How does a small protein hold on to a surface that offers something different at every step? The target here is a HicA-like toxin, and the sequence below may be only one domain of it. The site mixes strands and loops. An exposed tryptophan wants greasy or flat company, nearby polar side chains want hydrogen-bonding partners, and charges of both signs sit around the rim. A binder must satisfy all of these at once with a few helices. Keep in mind that nothing here is measured: the structures are predicted, and every verdict on binding is computed from the interfaces they show.

The target's sequence: MTMTSASAVSRALNRAGVITATTGWNRYGVFVHRHVDGAQININGRTDEEAEKMIDRVTSELSAQGYRVNQANARTLIVRKSSRDKR

The starting binder, 90 residues long, and our first running best: MSEKEKLLERIFEEAIRAAIKAVGGISEEEVKKAVKEHFKKNGKLGSPKAVLHSAKINILAKFFSDKDREKAQEALGKVMKKLMKKYFGQ

Predicted structure:
Amino acid sequence: MTMTSASAVSRALNRAGVITATTGWNRYGVFVHRHVDGAQININGRTDEEAEKMIDRVTSELSAQGYRVNQANARTLIVRKSSRDKR
Amino acid sequence: MSEKEKLLERIFEEAIRAAIKAVGGISEEEVKKAVKEHFKKNGKLGSPKAVLHSAKINILAKFFSDKDREKAQEALGKVMKKLMKKYFGQ
């Protein structure tokens, strides 16, 4: 089920036009990883401005789709499915 | 911290030193303090790869300006690729 949660988050972002990845030490982008309570997202931008804009976009898109998004670090988000969305 | 989390911190310290060396002008002491704090707070957050990616992205953003970040990332990535093979088989 945890694997499904990260895949679901990645697909939700892809549907919103956000390209995601899982690996790449030299790559920029939105990295979606498994997390015990859902997904962990790490956002690597070429500049601080680019990264901050992408964090805002990812947070906004996932929140609009019913996810709870917690910013654990400057560039790291923890994403969980909101129980309110699932009566 | 568990032995696994301590290993991840040591792996990252080795990799970030390469970035510091490549760019210069960055306090190793301040970076080491920030790395220690990062792993205390975040060392349990996911797989080894996820934890190390989080450390890379957040520490590079904190200490390296936009101008220097790509060079720092290249140096760190070179070391990290070797260490991931050594300790995790890839």
């Amino acid at each position: 089920m945890t694997m499904t949660s990260a895949s679901a988050v990645s697909r939700a972002l892809n549907r919103a036009g956000v390209i995601t990845a899982t690996t790449g030490w030299n790559r920029y982008g939105v990295f979606v990883h498994r997390h015990v309570d859902g997904a962990q997202i790490n956002i690597n931008g070429r500049t601080d401005e680019e990264a901050e804009k992408m964090i805002d976009r990812v947070t906004s898109e996932l929140s609009a789709q019913g996810y709870r998004v917690n910013q654990a670090n400057a560039r790291t988000l923890i994403v969980r499915k909101s129980s309110r969305d699932k009566r | 911290m568990s032995e696994k989390e301590k290993l991840l911190e040591r792996i990252f310290e080795e990799a970030i030193r390469a970035a510091i060396k490549a760019v210069g002008g960055i306090s190793e002491e301040e970076v080491k303090k920030a790395v220690k704090e990062h792993f205390k707070k975040n060392g349990k957050l996911g797989s080894p790869k996820a934890v190390l990616h989080s450390a890379k992205i957040n520490i590079l953003a904190k200490f390296f300006s936009d101008k220097d970040r790509e060079k720092a990332q290249e140096a760190l990535g070179k070391v990290m690729k070797k260490l991931m093979k050594k300790y995790f088989g890839q």

The binder meets the target with helices 2, 3 and 4 and the loop before helix 3. Let us change it a little at a time.

Weaker or stronger, by prediction: the binder with K49P and H53D? Much weaker, so the running best stays as it is. Both positions are on helix 3. K49 lies over the target's T23, while P49 only grazes the target's W25 and H33. H53 rests on W25 and H33; D53 instead hydrogen-bonds to H33 and N42. Perhaps the short, uncharged proline simply cannot replace lysine's reach to T23, but the two replacements came together, so neither can be blamed alone.

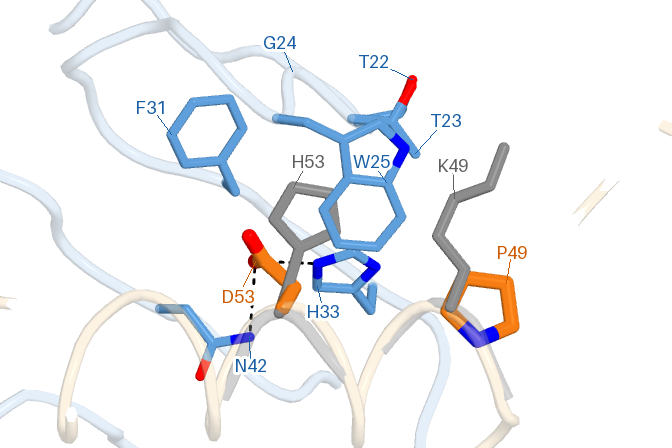
K49P and H53D, with old side chains in gray, new ones in orange, and the target's T22, T23, G24, W25, F31, H33 and N42 in blue. Throughout, dashed lines are the polar contacts of just the one model drawn; the text follows the consensus of the predictions, so the two can differ.

Now compare E74S with K81Q against the running best: is predicted binding improved? No, it is on a par, and neither replacement is kept. Both sit on helix 4, at the fringe of the contact. E74 just brushes the target's N26, and so does S74. K81 skims W25 and N26, and Q81 still skims W25. Little was being done here, which probably explains why little changes.

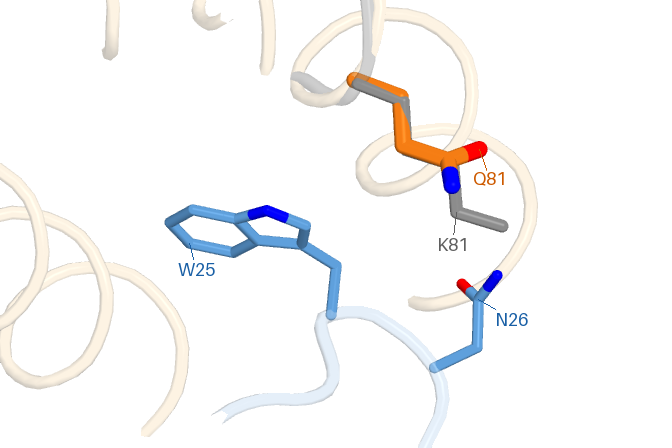
K81Q beside the target's W25 and N26.

How would you characterise the predicted binding outcome of K49H with E70I? Unchanged, and the running best stands. H49 keeps the contact with the target's T23 and adds one with W25, where its flat ring may be at home. On helix 4, E70 forms a salt bridge with the target's R46; I70 cannot, and merely brushes Y28. So a charge pair disappears without a visible penalty, though a gain at position 49 could be hiding one.

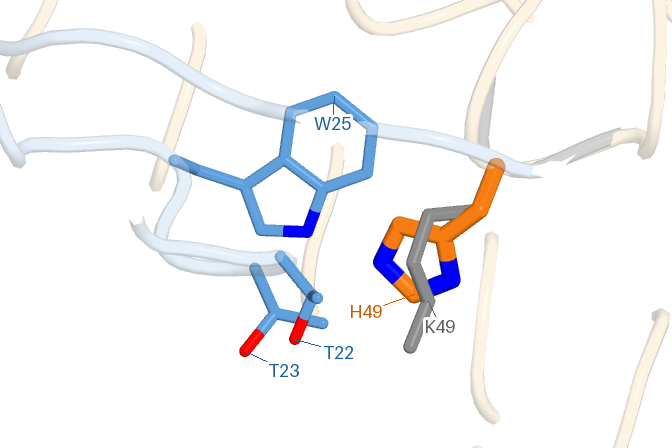
K49H near the target's T22, T23 and W25.

Do K56Q and I57V cost us anything in predicted binding? No cost; binding holds, but the running best is not replaced. On helix 3, Q56 keeps the side-chain hydrogen bond that K56 makes to the backbone of the target's W25. V57 touches the same target residues as I57: N42, I43, N44 and R75. Both replacements preserve the character of the original, one polar and one greasy, and that likely accounts for the tie.

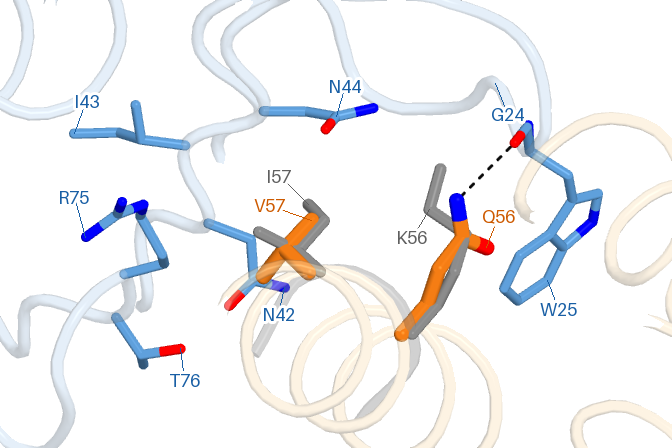
K56Q and I57V against the target's G24, W25, N42, I43, N44, R75 and T76.

Weaker or stronger, in the model's view: the binder with H53V and E70D? Stronger, and both replacements carry forward. V53 still rests on the target's W25 and H33, and now reaches N42 too. D70 keeps the salt bridge with R46 that E70 had, and adds a hydrogen bond and close contact with the target's Y28. Next door, the binder's R69 also comes to lie on Y28. The shorter acid may fit better between R46 and Y28, but the trial cannot divide the credit.

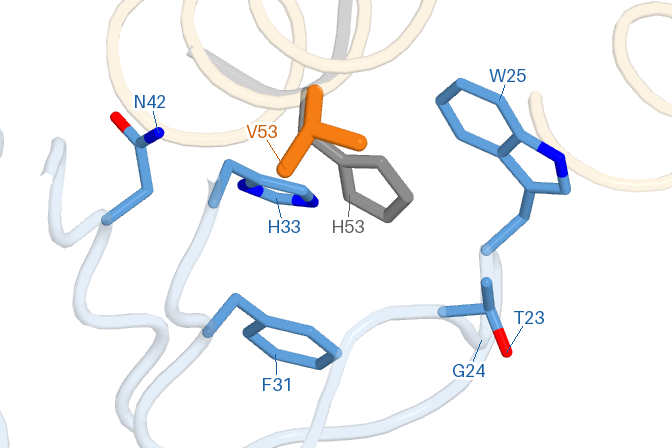
H53V among the target's T23, G24, W25, F31, H33 and N42.

With V53 and D70 now in the running best, do K49R and D66E improve predicted binding? No, it is on a par, and we keep K49 and D66. R49 is as positive as lysine and lies on the target's T23. On helix 4, E66 does just what D66 did: it touches T47, hydrogen-bonds to the backbone of D48, and sits uncomfortably near D48's like charge. Elsewhere the binder's N42 loses its hydrogen bond to the target's N73, while H38 gains one. Like has replaced like, so a tie is no surprise.

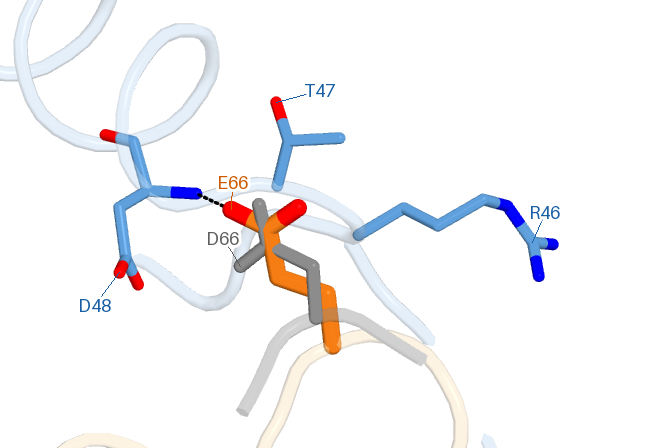
D66E beside the target's R46, T47 and D48.

What predicted outcome would you give H38F with V53E? Improved binding, and both join the running best. F38, on helix 2, only brushes the target's N73, as H38 did. The larger change in contacts is at position 53: E53 still lies against the target's W25 and N42, reaches F31, and hydrogen-bonds to H33 and N42, which valine cannot do. That polar reach is a plausible source of the gain, though F38 arrived with it. The binder's L45 also settles against the target's A72.

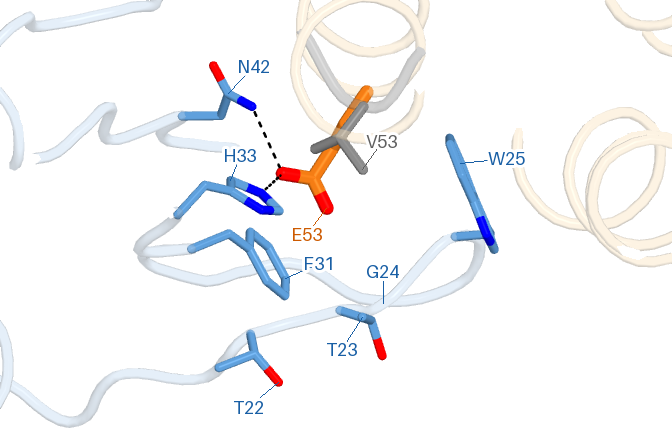
V53E among the target's T22, T23, G24, W25, F31, H33 and N42.

Do L52F and D66M cost us anything in predicted binding? Yes, binding is lost, and the running best remains. The direct contacts hardly show why: F52 still lies on the target's W25, as L52 does from helix 3, and M66 still touches T47, as D66 does. The losses are nearby, where K49 leaves W25 and H33, and K56 gives up its hydrogen bond to the backbone of G24. Phenylalanine's extra bulk may disturb these neighbours, but M66 came along too.

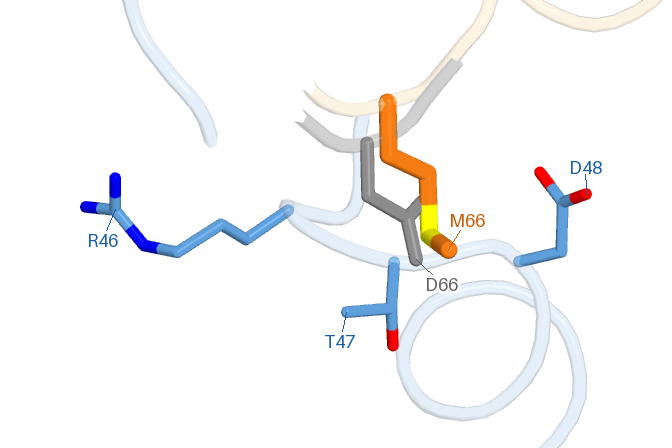
D66M beside the target's R46, T47 and D48.

Weaker or stronger, by prediction: the binder with F38Q and D70Y? Weaker, so F38 and D70 stay. Q38 brushes the target's N73 just as F38 does. Y70 still lies against Y28, ring near ring, but loses both the hydrogen bond to Y28 and the salt bridge with R46. An uncharged tyrosine cannot pair with arginine, which may be part of the loss. L45 also lets go of H35 and A72, so the cause is not settled.

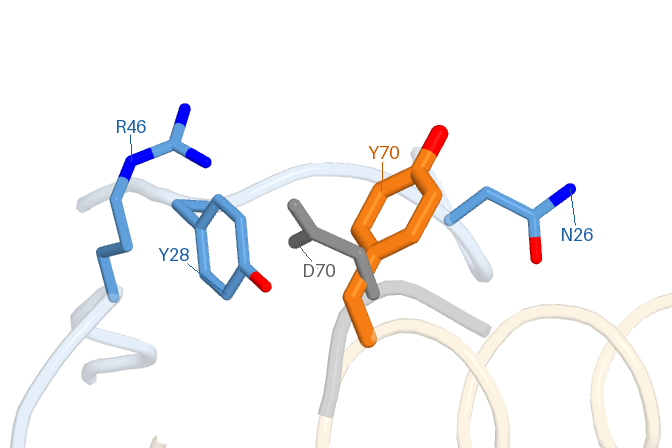
D70Y near the target's N26, Y28 and R46.

Set L45I and M80Y against the running best: has predicted binding improved? No, it has declined, and neither is kept. L45, in the loop before helix 3, lies against the target's Q40, A72, T76 and I78. I45 keeps the backbone hydrogen bond to H35 but touches only Q40 with its side chain. On helix 4, Y80 still rests on W25, as M80 does. Isoleucine is just as greasy as leucine but differently branched, so shape may matter here; M80Y could share the blame.

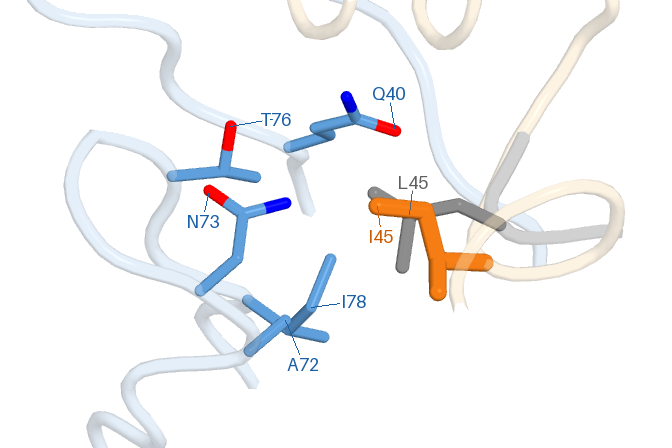
L45I facing the target's Q40, A72, N73, T76 and I78.

How would you characterise the predicted outcome of A50T with V51I, two neighbours on helix 3? Impaired binding, and the running best holds its place. A50 touches the target's H33, and its backbone hydrogen-bonds to Q40 and N42. T50 touches H33 and Q40, but those backbone bonds are gone. V51 grazes Q40, and I51 makes no lasting contact. The bulkier threonine may hold the backbone slightly away, though the pair was tried only together.

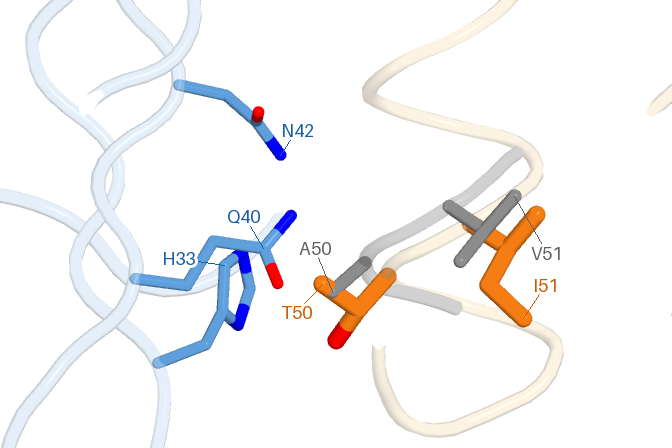
A50T and V51I beside the target's H33, Q40 and N42.

Do F38Q and L52N cost us anything in predicted binding? Yes, a great deal, and neither goes forward. Q38 now hydrogen-bonds to the target's N73, while the binder's N42 loses its own bond there. N52 still lies on W25, but a polar side chain is probably poorer company than leucine for that broad ring. L45 and K49 also lose contacts, and F38Q may contribute to the damage.

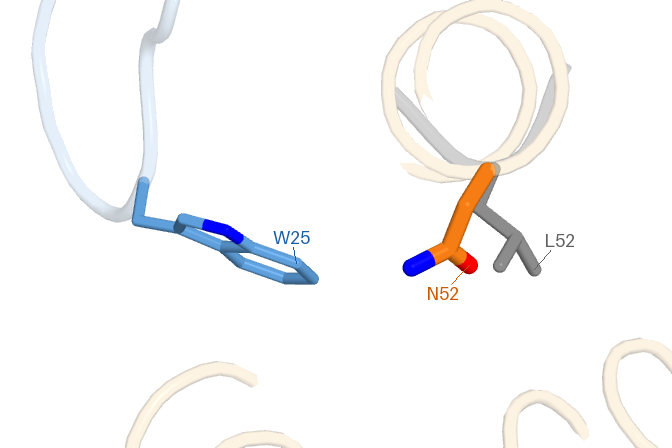
L52N against the target's W25.

Weaker or stronger, as modelled: the binder with K41W and K81N? Neither; the prediction is a tie, and the running best stays. K41, on helix 2, grazes the target's A72, and W41 finds nothing lasting to touch. K81 rests on W25, where the shorter N81 only skims it. Meanwhile R69 and Q73 gain contact with the target's Y28, which may offset small losses elsewhere.

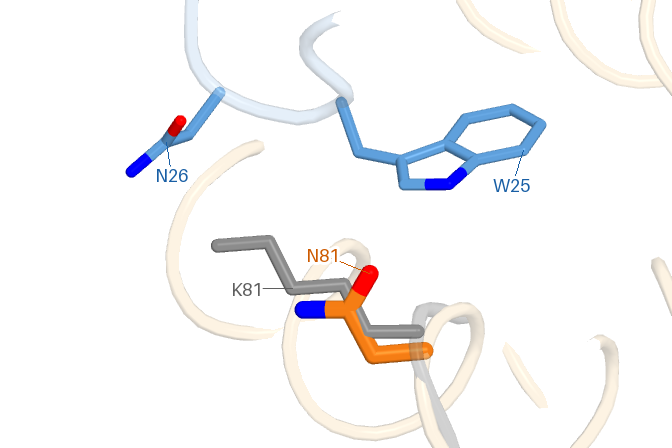
K81N near the target's W25 and N26.

Compare L45H with R69S against the running best: is predicted binding improved? No, it declines sharply, and both are set aside. H45 loses leucine's broad contact and only brushes the target's H35 and Q40. On helix 4, R69 forms a salt bridge with the target's D48; S69 has no charge to offer and hydrogen-bonds to Y28 instead. A greasy contact and a charge pair vanish together, a likely reason for the size of the fall, but not a way to divide it.

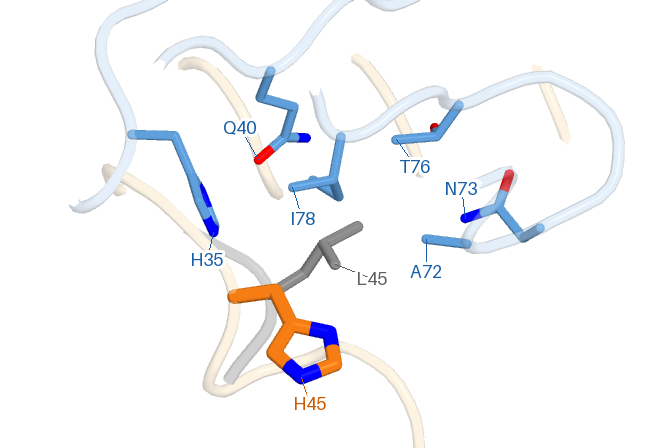
L45H facing the target's H35, Q40, A72, N73, T76 and I78.

What predicted outcome would you give R69L with M80P? Impaired binding, and the running best is unchanged. L69 cannot form the salt bridge with the target's D48, and only skims Y28, G45 and R46. P80 still touches W25, but proline fits poorly inside a helix, so it may disturb more than its own contact. K49 loses its hold on W25 and H33, and D70 its contact with Y28. Either replacement could be responsible.

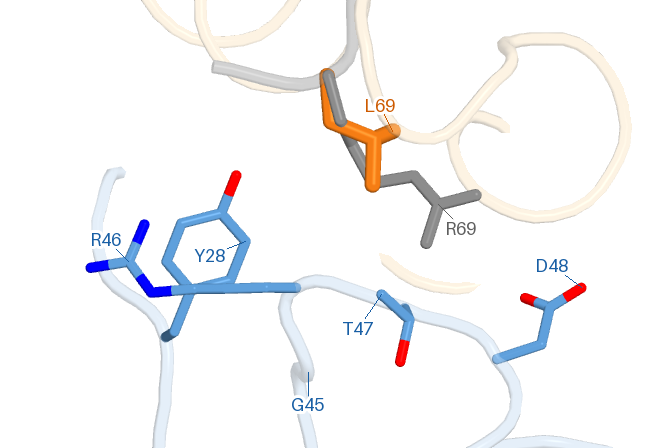
R69L near the target's Y28, G45, R46, T47 and D48.

Do N42A and L45V cost us anything in predicted binding? Yes, binding is lost, and neither is kept. N42, on helix 2, hydrogen-bonds to the target's N73; A42 has no polar group to do so and makes no lasting contact. V45 keeps the backbone hydrogen bond to H35 but loses the side-chain contacts with Q40, A72, T76 and I78. Valine is shorter than leucine, which may explain that lost reach. How much each replacement costs remains open.

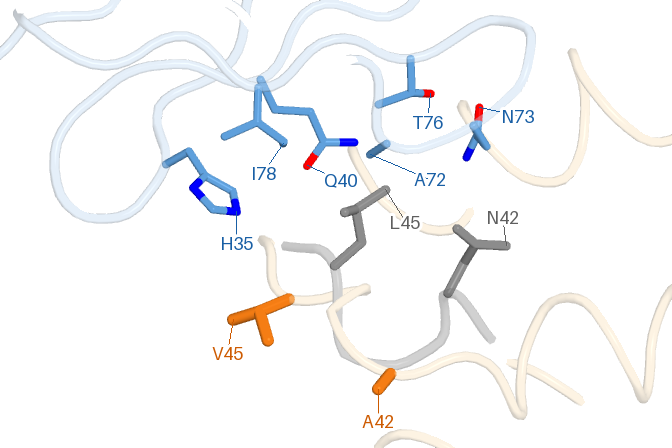
N42A and L45V facing the target's H35, Q40, A72, N73, T76 and I78.

So where do we finish? The overall best is the starting design with H38F, H53E and E70D, and it is predicted to bind far better than the start: MSEKEKLLERIFEEAIRAAIKAVGGISEEEVKKAVKEFFKKNGKLGSPKAVLESAKINILAKFFSDKDRDKAQEALGKVMKKLMKKYFGQ

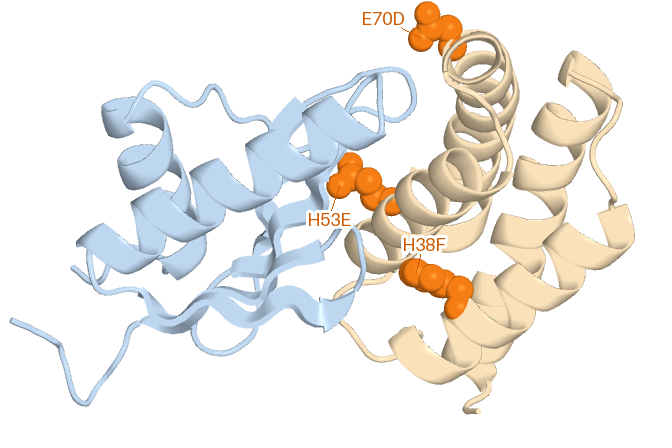
The whole final complex, target in pale blue and binder in pale orange, with the side chains that differ from the start as orange spheres.

What, then, does this target want from a binder? The predictions favor greasy side chains around the target's W25, with leucine at 52 and methionine at 80; every replacement tried at either position belongs to a weaker pair. They favor leucine at 45, facing A72, T76 and I78, since isoleucine, valine and histidine all lose that contact in weaker pairs. At 53 they favor glutamate, which touches W25 and hydrogen-bonds to H33 and N42.

At the charged rim, they favor aspartate at 70, near R46 and Y28, and arginine at 69, opposite D48. The R46 salt bridge alone may not be decisive, because E70I came with no net cost. Small alanine at 50 and hydrogen-bonding asparagine at 42 also look worth keeping, each on the evidence of one paired trial. Position 49 accepts lysine, arginine or histidine, all able to reach T23, while proline there belongs to a much weaker pair.

Positions 41, 56, 57, 74 and 81 tolerate the replacements tried, and 66 tolerates glutamate. Phenylalanine at 38 stays, though its slight contact does not explain why. What to avoid, then, is a polar side chain in place of L52, a lost charge at 69, or a reshaped side chain at 45. Since every trial paired two replacements, these remain leanings, and testing each one alone is the natural next step.